Engineer: The site mixes greasy side chains with charged ones, across strands, loops and helices. How does a binder cover the first kind while satisfying the second? The target is the phosphatase-like domain of a beta-lactamase hydrolase-like protein from Betaproteobacteria, and the binder is a nanobody.

Target: MSQFKPVEDHVFIGPQPSPDDLENARQLGIKTVIDFRLPCETASPNETLVKRFGLDYIPIPVDKALPLERQIDDLDSAMQNKQGPFLLHCATGARAALLLALSRARQNGWTVEQTFAQAQTMGFDLRASPAFSSFVNQVISANTRPADKLIAPEGT

Starting nanobody: QVQLQESGGGLVQAGGSLRLSCAASGSDGIIRLMGWYRQAPGKQRELVAHSFKGGGTNYADSVKGRFTISRDNAKNTVYLQMNSLKPEDTAVYYCNAYLTDPGGEWEQYWGQGTQVTVSS

Co-folded model of the target and the binder:
Amino acid sequence: MSQFKPVEDHVFIGPQPSPDDLENARQLGIKTVIDFRLPCETASPNETLVKRFGLDYIPIPVDKALPLERQIDDLDSAMQNKQGPFLLHCATGARAALLLALSRARQNGWTVEQTFAQAQTMGFDLRASPAFSSFVNQVISANTRPADKLIAPEGT
Amino acid sequence: QVQLQESGGGLVQAGGSLRLSCAASGSDGIIRLMGWYRQAPGKQRELVAHSFKGGGTNYADSVKGRFTISRDNAKNTVYLQMNSLKPEDTAVYYCNAYLTDPGGEWEQYWGQGTQVTVSS
Repeated sequence: MSQFKPVEDHVFIGPQPSPDDLENARQLGIKTVIDFRLPCETASPNETLVKRFGLDYIPIPVDKALPLERQIDDLDSAMQNKQGPFLLHCATGARAALLLALSRARQNGWTVEQTFAQAQTMGFDLRASPAFSSFVNQVISANTRPADKLIAPEGT
Repeated sequence: QVQLQESGGGLVQAGGSLRLSCAASGSDGIIRLMGWYRQAPGKQRELVAHSFKGGGTNYADSVKGRFTISRDNAKNTVYLQMNSLKPEDTAVYYCNAYLTDPGGEWEQYWGQGTQVTVSS
């Protein structure tokens, strides 16, 4: 079974990697690991382990009960400023899929339904989490409001 | 059920060229990533190049500028054009593919390998 899913060009999603998984990531040509776990979710510093395999490490801690829109911005910035390919991970991969799908939803103007469908192609059912479902609705509603982006609904 | 068939390996003198191809058959899913790895005797298998479904590519530093990967998504086929070959390029070259089947399962497949030998 594959441990990492290539969900878009230069981007892989997976669960918490073992040392063997990190060696596989190195062999796949991954350059940067983005870790969405909270610090309390690990018994030892993940950064030290990842860097031992010659990979860059970026923590973007996400509380599953309270994801924040700024964390999507942090993901976008990390992927712009660091060299790919990227491994995005948390414990299961679900927080990684949430933030990546919302990043692309904001960029492409996806609806809520399109955002859930895209996450499903990554292997994650975001509807199964009330916190994630609420967060998706919140982010998409803010992104589609006409006041900041559109001139046309007011007659232009 | 998915099979990867490599072709195009062989013996060539240093400075020469070879073109590898790899066709995936039996797929009932989306092939998101195809690429080439190589393994020289006594060494670990290493990435040569990837081609993503969306057109992105990635190359090992040791082959940049000499090798070009390309992909025909309609034929589920990937090609590796290897120019300016060096004896250090001698290895078994393996095709690799990652795909999602219609049920959402995620699988990685490997070819049997094709030998490339570059004589000095």

Analyst: All structures and binding outcomes here come from computation, not measurement. Numbering is sequential along each chain, with no antibody scheme. Initially, the binder's CDR1 and CDR3 meet the target's strands around Pro6, while CDR2 lies against the target loop carrying Asp9 and His10.

Engineer: The binder's Lys53, in CDR2, only grazes target Asp9. What is the expected effect of Lys53Leu?

Analyst: Essentially none, so the starting design remains the running best. Leucine also just brushes Asp9, suggesting the positive charge contributes little.

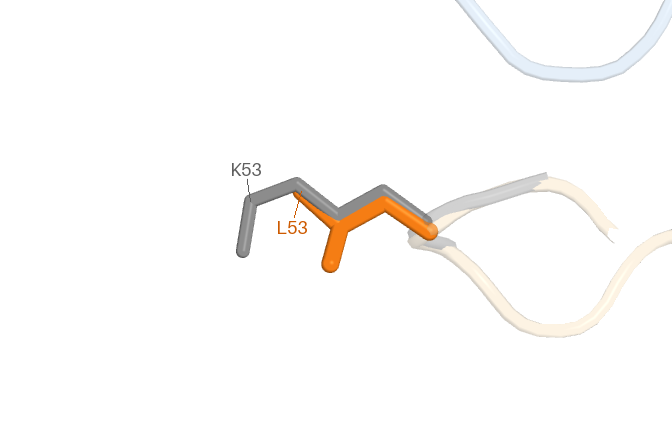
Lys53Leu, with the old side chain gray and the new one orange; target residues, blue in these close-ups, are too distant to appear here. Each close-up shows one of several predicted models, with close polar atoms joined by dashes; the text counts only contacts that most of the models share.

Engineer: Next door, Gly54 hydrogen-bonds through its backbone to target Asp9. Where does Gly54Tyr land relative to the running best?

Analyst: Below it in predicted binding. The hydrogen bond survives, so the contacts don't explain the drop. Glycine can adopt backbone angles that strain other residues, which may matter in this turn.

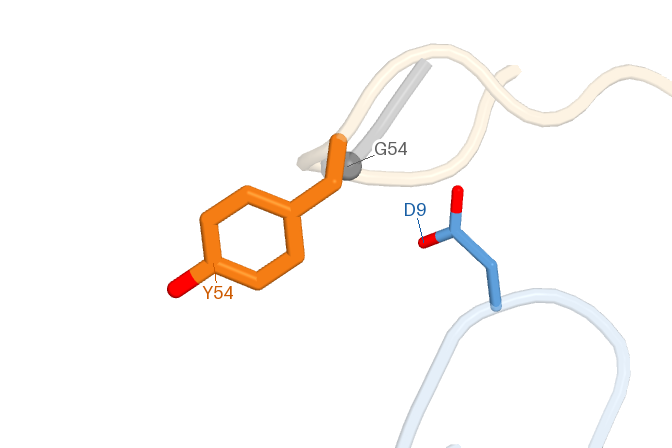
Gly54Tyr beside target Asp9.

Engineer: Take the same glycine, with its bond to Asp9, and a smaller replacement. Is the effect of Gly54Ser on affinity positive, negative or null?

Analyst: Negative, as modelled, again with the bond intact. Since even serine costs something, backbone shape seems a likelier cause than bulk alone.

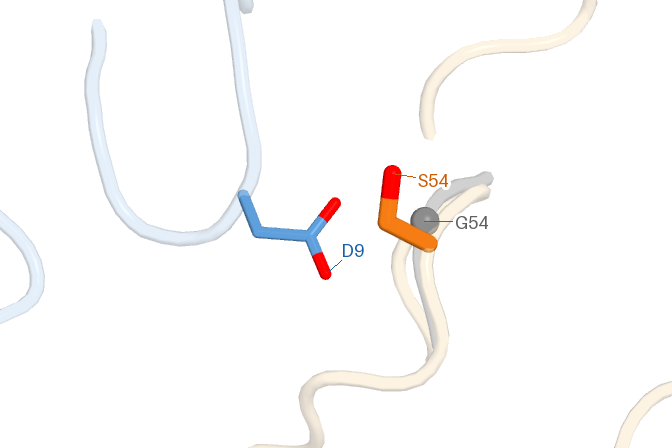
Gly54Ser beside target Asp9.

Engineer: The binder's Leu33, in CDR1, rests against target Phe12. Is the Leu33Gln candidate likely to gain or lose affinity?

Analyst: It is predicted to lose a great deal, and no reliable binding arrangement emerges. A polar amide is probably a poor substitute for hydrocarbon against that aromatic ring.

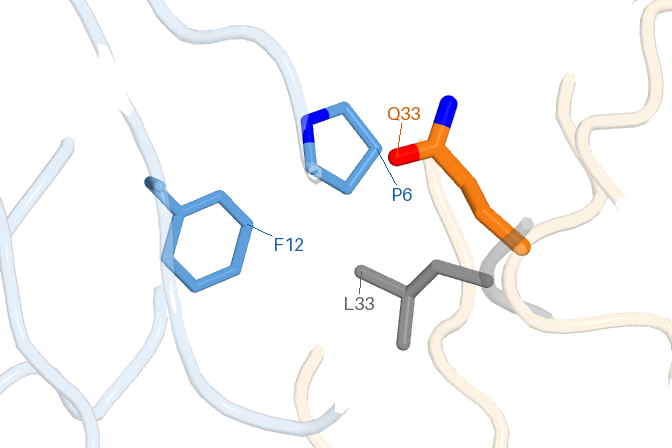
Leu33Gln with target Pro6 and Phe12.

Engineer: Phe52, in CDR2, lies against the target's Asp9, His10 and Phe12. Is binding preserved with Phe52Arg?

Analyst: No, predicted binding falls sharply, and the binder cannot be placed with confidence. Arginine could in principle pair with Asp9, but a flexible, charged chain apparently cannot replace the flat ring.

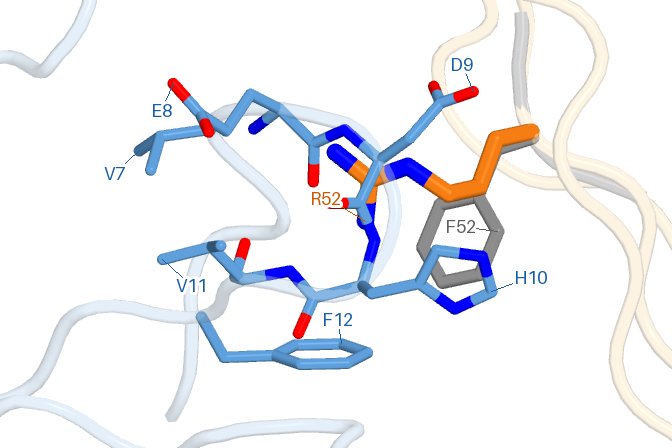
Phe52Arg laid onto the earlier design's pose, with target residues Val7 through Phe12.

Engineer: The backbone of the binder's Gly55 also hydrogen-bonds to target Asp9. Would Gly55Val bind any differently from the running best?

Analyst: Yes, far more weakly by prediction, with no dependable pose. Valine branches right beside the backbone and may prevent the turn from fitting around Asp9.

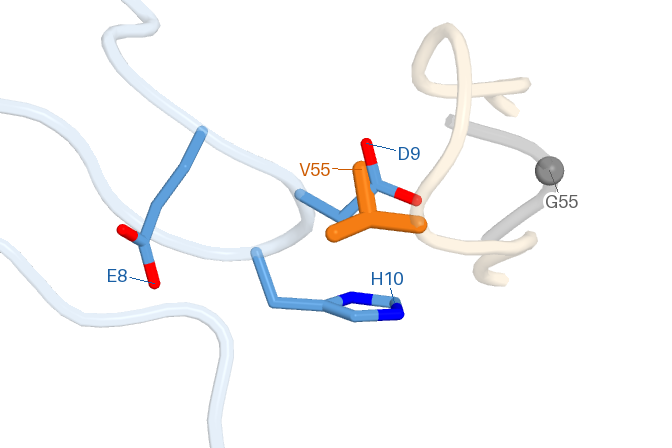
Gly55Val laid onto the earlier design's pose, with target Glu8, Asp9 and His10.

Engineer: Back to the binder's Leu33, against target Phe12. What should I expect from Leu33Glu?

Analyst: Much weaker predicted binding, and the placement is again uncertain. Burying a carboxylate there would mean stripping away its water with little in return, consistent with the glutamine result.

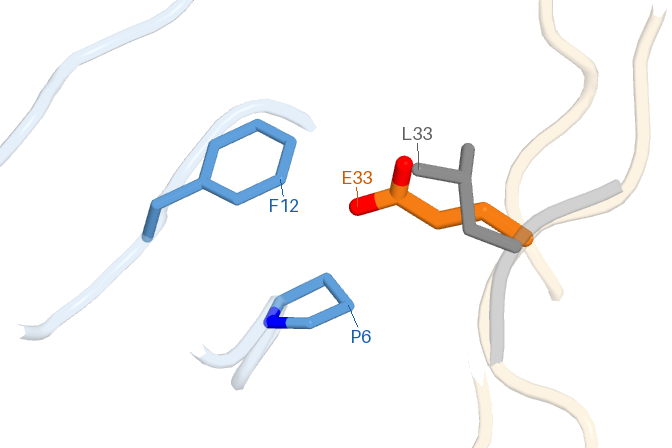
Leu33Glu laid onto the earlier design's pose, with target Pro6 and Phe12.

Engineer: Tyr98, in CDR3, sits against target Pro6. Where does Tyr98Phe rank?

Analyst: Above the running best in predicted binding, so it takes over. Phe98 keeps Pro6 and adds target Leu28, while the binder's Arg32 now packs against target Val7. Removing the hydroxyl plausibly lets the ring settle into nonpolar surroundings.

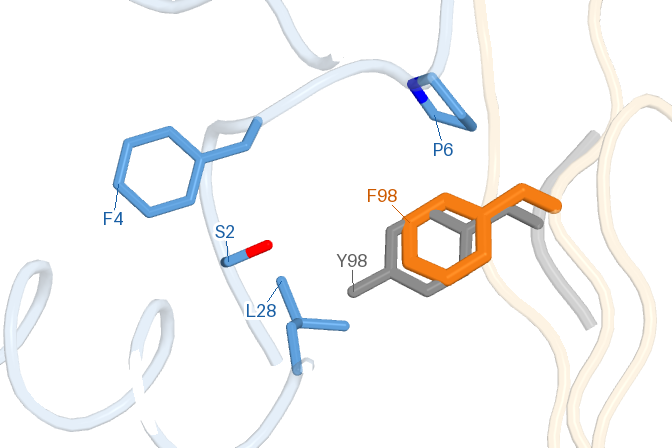
Tyr98Phe with target Ser2, Phe4, Pro6 and Leu28.

Engineer: On that design, Phe52 still touches the target's Asp9, His10 and Phe12. Which way does Phe52Tyr move affinity?

Analyst: The predicted effect is positive, and the mutation joins Phe98 in the running best. Tyr52 keeps Asp9 and His10 but loses Phe12, so the contacts offer no clear explanation. Unlike arginine, tyrosine retains the ring, and its hydroxyl may suit this more polar spot.

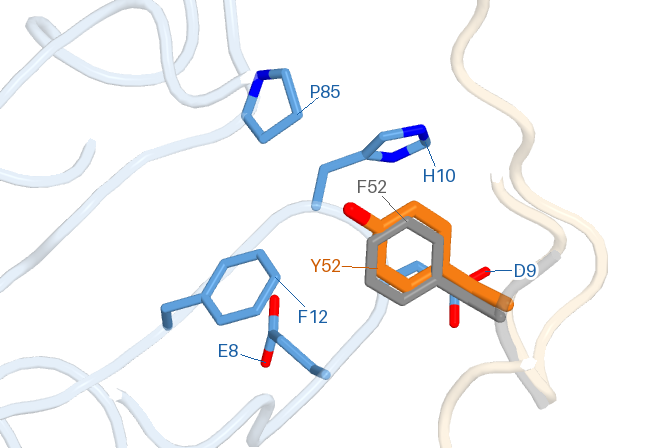
Phe52Tyr with target Glu8, Asp9, His10, Phe12 and Pro85.

Engineer: With Tyr52 nearby, Gly54 still makes its backbone bond to target Asp9. Does Gly54Tyr gain or lose affinity in this setting?

Analyst: It is expected to lose heavily. Tyrosine keeps the bond and now packs against Asp9 too, but that presumably cannot repay the cost of replacing glycine.

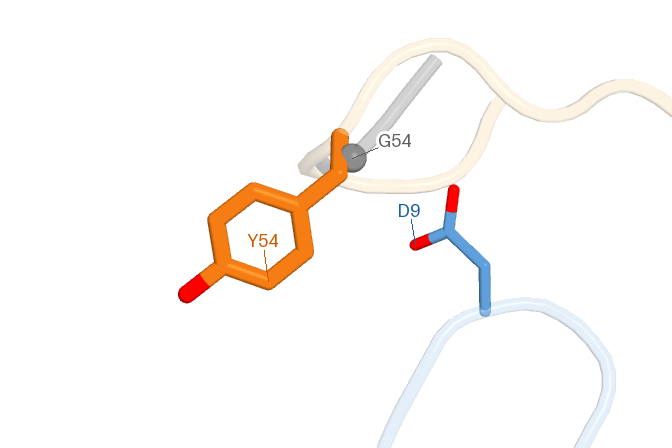
Gly54Tyr in the updated binder, beside target Asp9.

Engineer: The binder's Lys53 now skims both Asp9 and Glu154 of the target. Does binding hold with Lys53Leu?

Analyst: Yes, predicted binding is essentially preserved, and the running best keeps lysine. Leucine grazes only Asp9. Such glancing contact with acidic residues seems worth little.

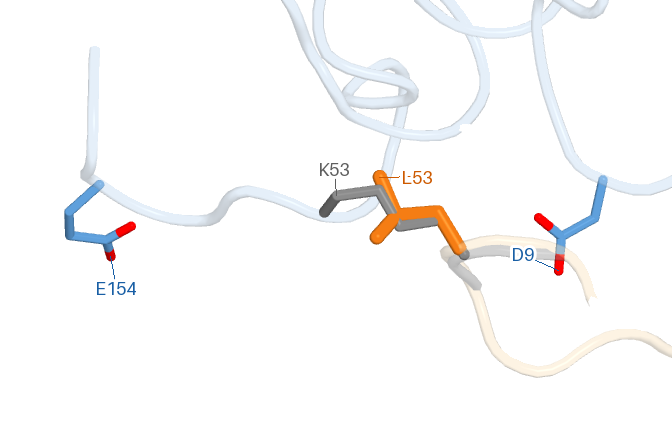
Lys53Leu with target Asp9 and Glu154.

Engineer: Thr100, in CDR3, has no consistent contact with the target. Would Thr100Ser bind any differently?

Analyst: Yes, more strongly as computed, and it becomes the running best. Ser100 makes no lasting contact either. Elsewhere, the binder's Tyr52 gains target Phe12, while its Arg32 stops packing against target Pro6 and Val7. The benefit is probably indirect, perhaps because losing a methyl lets CDR3 settle differently.

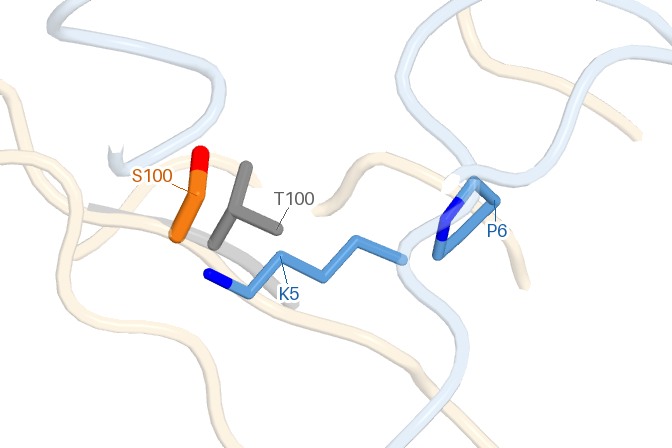
Thr100Ser with target Lys5 and Pro6.

Engineer: Gly104, further along CDR3, lightly touches the target's Lys5, Gln120, Thr121 and Gly123. What is Gly104Lys expected to do?

Analyst: Diminish binding, the prediction says. Lys104 finds no stable partner, the binder's Gly103 loses its backbone hydrogen bond to target Gln120, and Tyr52 leaves target Phe12. The binder's Arg32 regains its packing and its Lys53 forms a salt bridge with target Glu154, but these don't compensate. The loop may need glycine to lie against the target's helix.

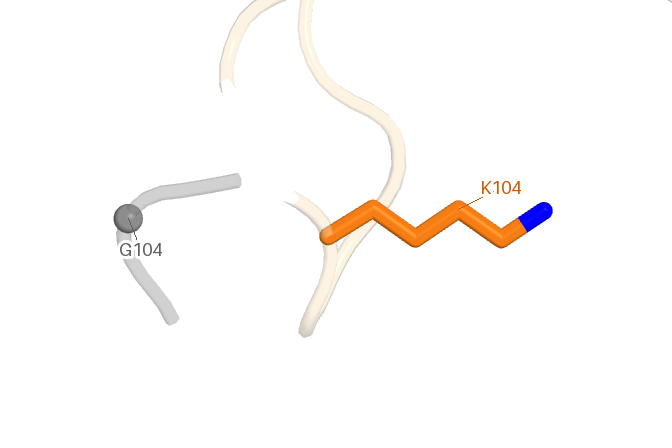
Gly104Lys, with the old binder laid onto the new pose and no target residue near enough to draw.

Engineer: The binder's Leu33 now covers target Pro6 as well as Phe12. Where does Leu33Ile land?

Analyst: Far below the running best in predicted binding. Isoleucine touches the same residues, but the binder shifts, losing the packing of Tyr52 on target Phe12 and the bond from Gly103 to target Gln120. Together with glutamine and glutamate, this suggests the position needs leucine's shape as well as its nonpolar character.

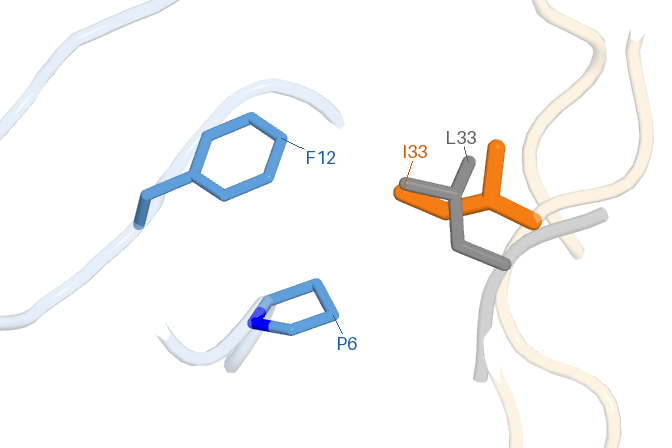
Leu33Ile with target Pro6 and Phe12.

Engineer: Asn58, in CDR2, leans on target Pro85. Is the effect of Asn58Met positive, negative or null?

Analyst: Effectively null by prediction, so asparagine stays. Methionine keeps Pro85 and also reaches target Gly29, but the added contact appears to be worth little.

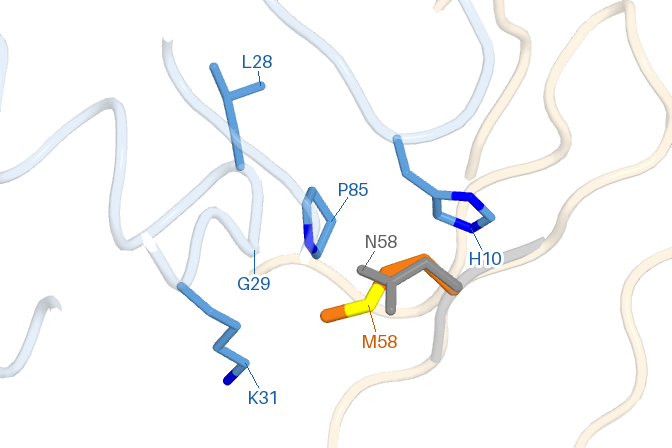
Asn58Met with target His10, Leu28, Gly29, Lys31 and Pro85.

Engineer: The binder's Gly56 is another backbone partner of target Asp9. Does Gly56Leu stand to gain or lose affinity?

Analyst: A loss is predicted. Leucine keeps the hydrogen bond and packs against Asp9 and His10, and the binder's Arg32 returns to target Pro6. The contacts don't account for the decline, but a side chain may strain the turn.

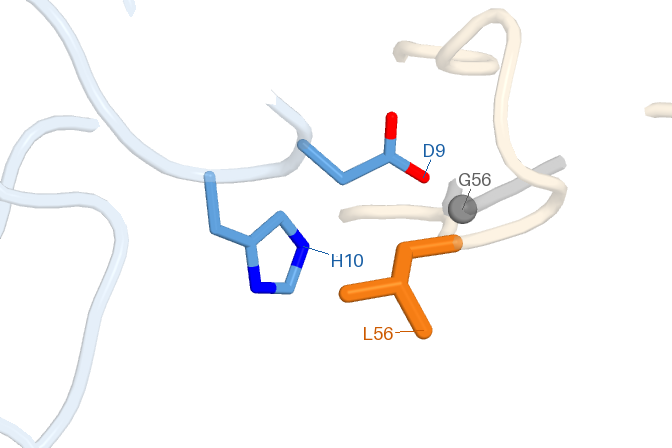
Gly56Leu with target Asp9 and His10.

Engineer: The binder's Phe98 spans target Pro6 and Leu28. Is binding preserved with Phe98Val?

Analyst: No, modelled binding is greatly reduced. Valine retains Pro6 but loses Leu28. Bridging the two seems to require reach, which valine lacks, and a nonpolar tip, which tyrosine lacks.

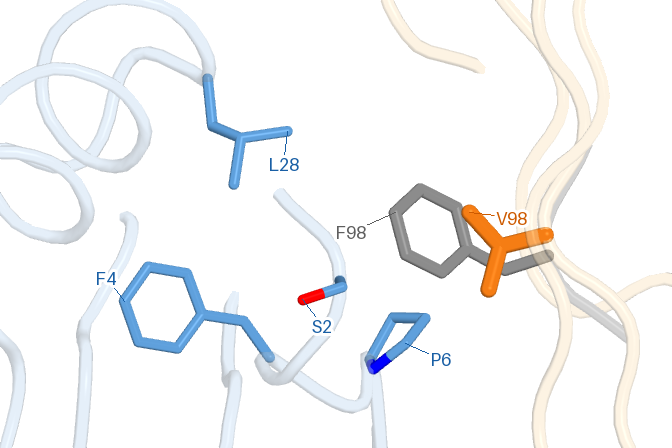
Phe98Val with target Ser2, Phe4, Pro6 and Leu28.

Engineer: Return to Gly56 and its backbone bond to target Asp9. Would Gly56Asn bind differently from the running best?

Analyst: Yes, it is predicted to bind far more weakly. Asparagine keeps that bond, adds a side-chain hydrogen bond to Asp9, and packs against Asp9 and His10. As with leucine, a richer set of contacts fares worse, suggesting that the turn depends on glycine's small size or flexibility.

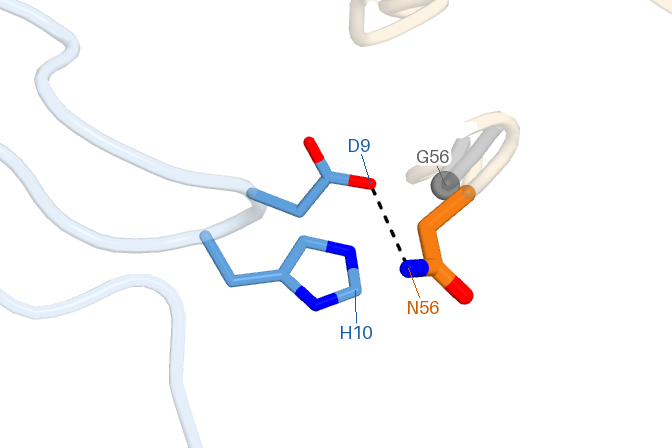
Gly56Asn with target Asp9 and His10.

Engineer: Which design comes out best overall?

Analyst: The one carrying Tyr98Phe, Phe52Tyr and Thr100Ser. Its predicted binding is far better than the starting design's, and its interface is modelled with confidence.

Final nanobody: QVQLQESGGGLVQAGGSLRLSCAASGSDGIIRLMGWYRQAPGKQRELVAHSYKGGGTNYADSVKGRFTISRDNAKNTVYLQMNSLKPEDTAVYYCNAFLSDPGGEWEQYWGQGTQVTVSS

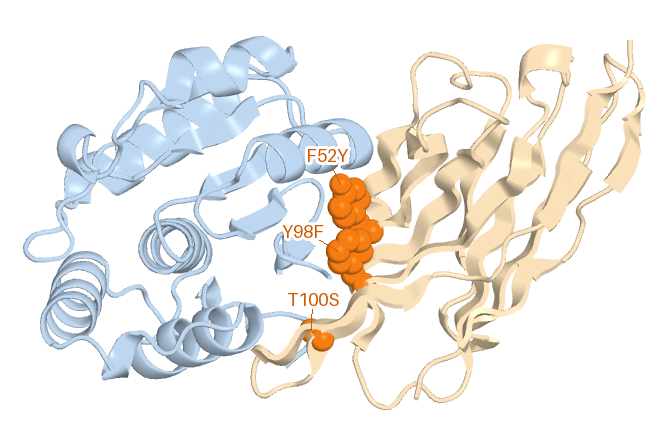
The final complex, with the target pale blue, the binder pale orange and the side chains that differ from the start as orange spheres.

Engineer: So what does this target want from a binder?

Analyst: The predictions favor closely fitted nonpolar side chains over the target's Pro6, Phe12 and Leu28, supplied by leucine at binder position 33 and phenylalanine at 98. Position 52 favors an aromatic ring, with tyrosine ahead of phenylalanine. Target Asp9 is best met by the backbone of the binder's Gly54, Gly55 and Gly56. In CDR3, serine at 100 and glycine at 104 are preferred, with Gly103 bonding to target Gln120. The binder's Trp106 also covers target Lys5, Pro6 and Val7, though no candidate tests its importance. Positions 53 and 58 tolerate the replacements tried.

The predictions argue against polar residues or isoleucine at 33, arginine at 52, a short side chain at 98, lysine at 104, and replacing the glycines around target Asp9, even when doing so adds contacts.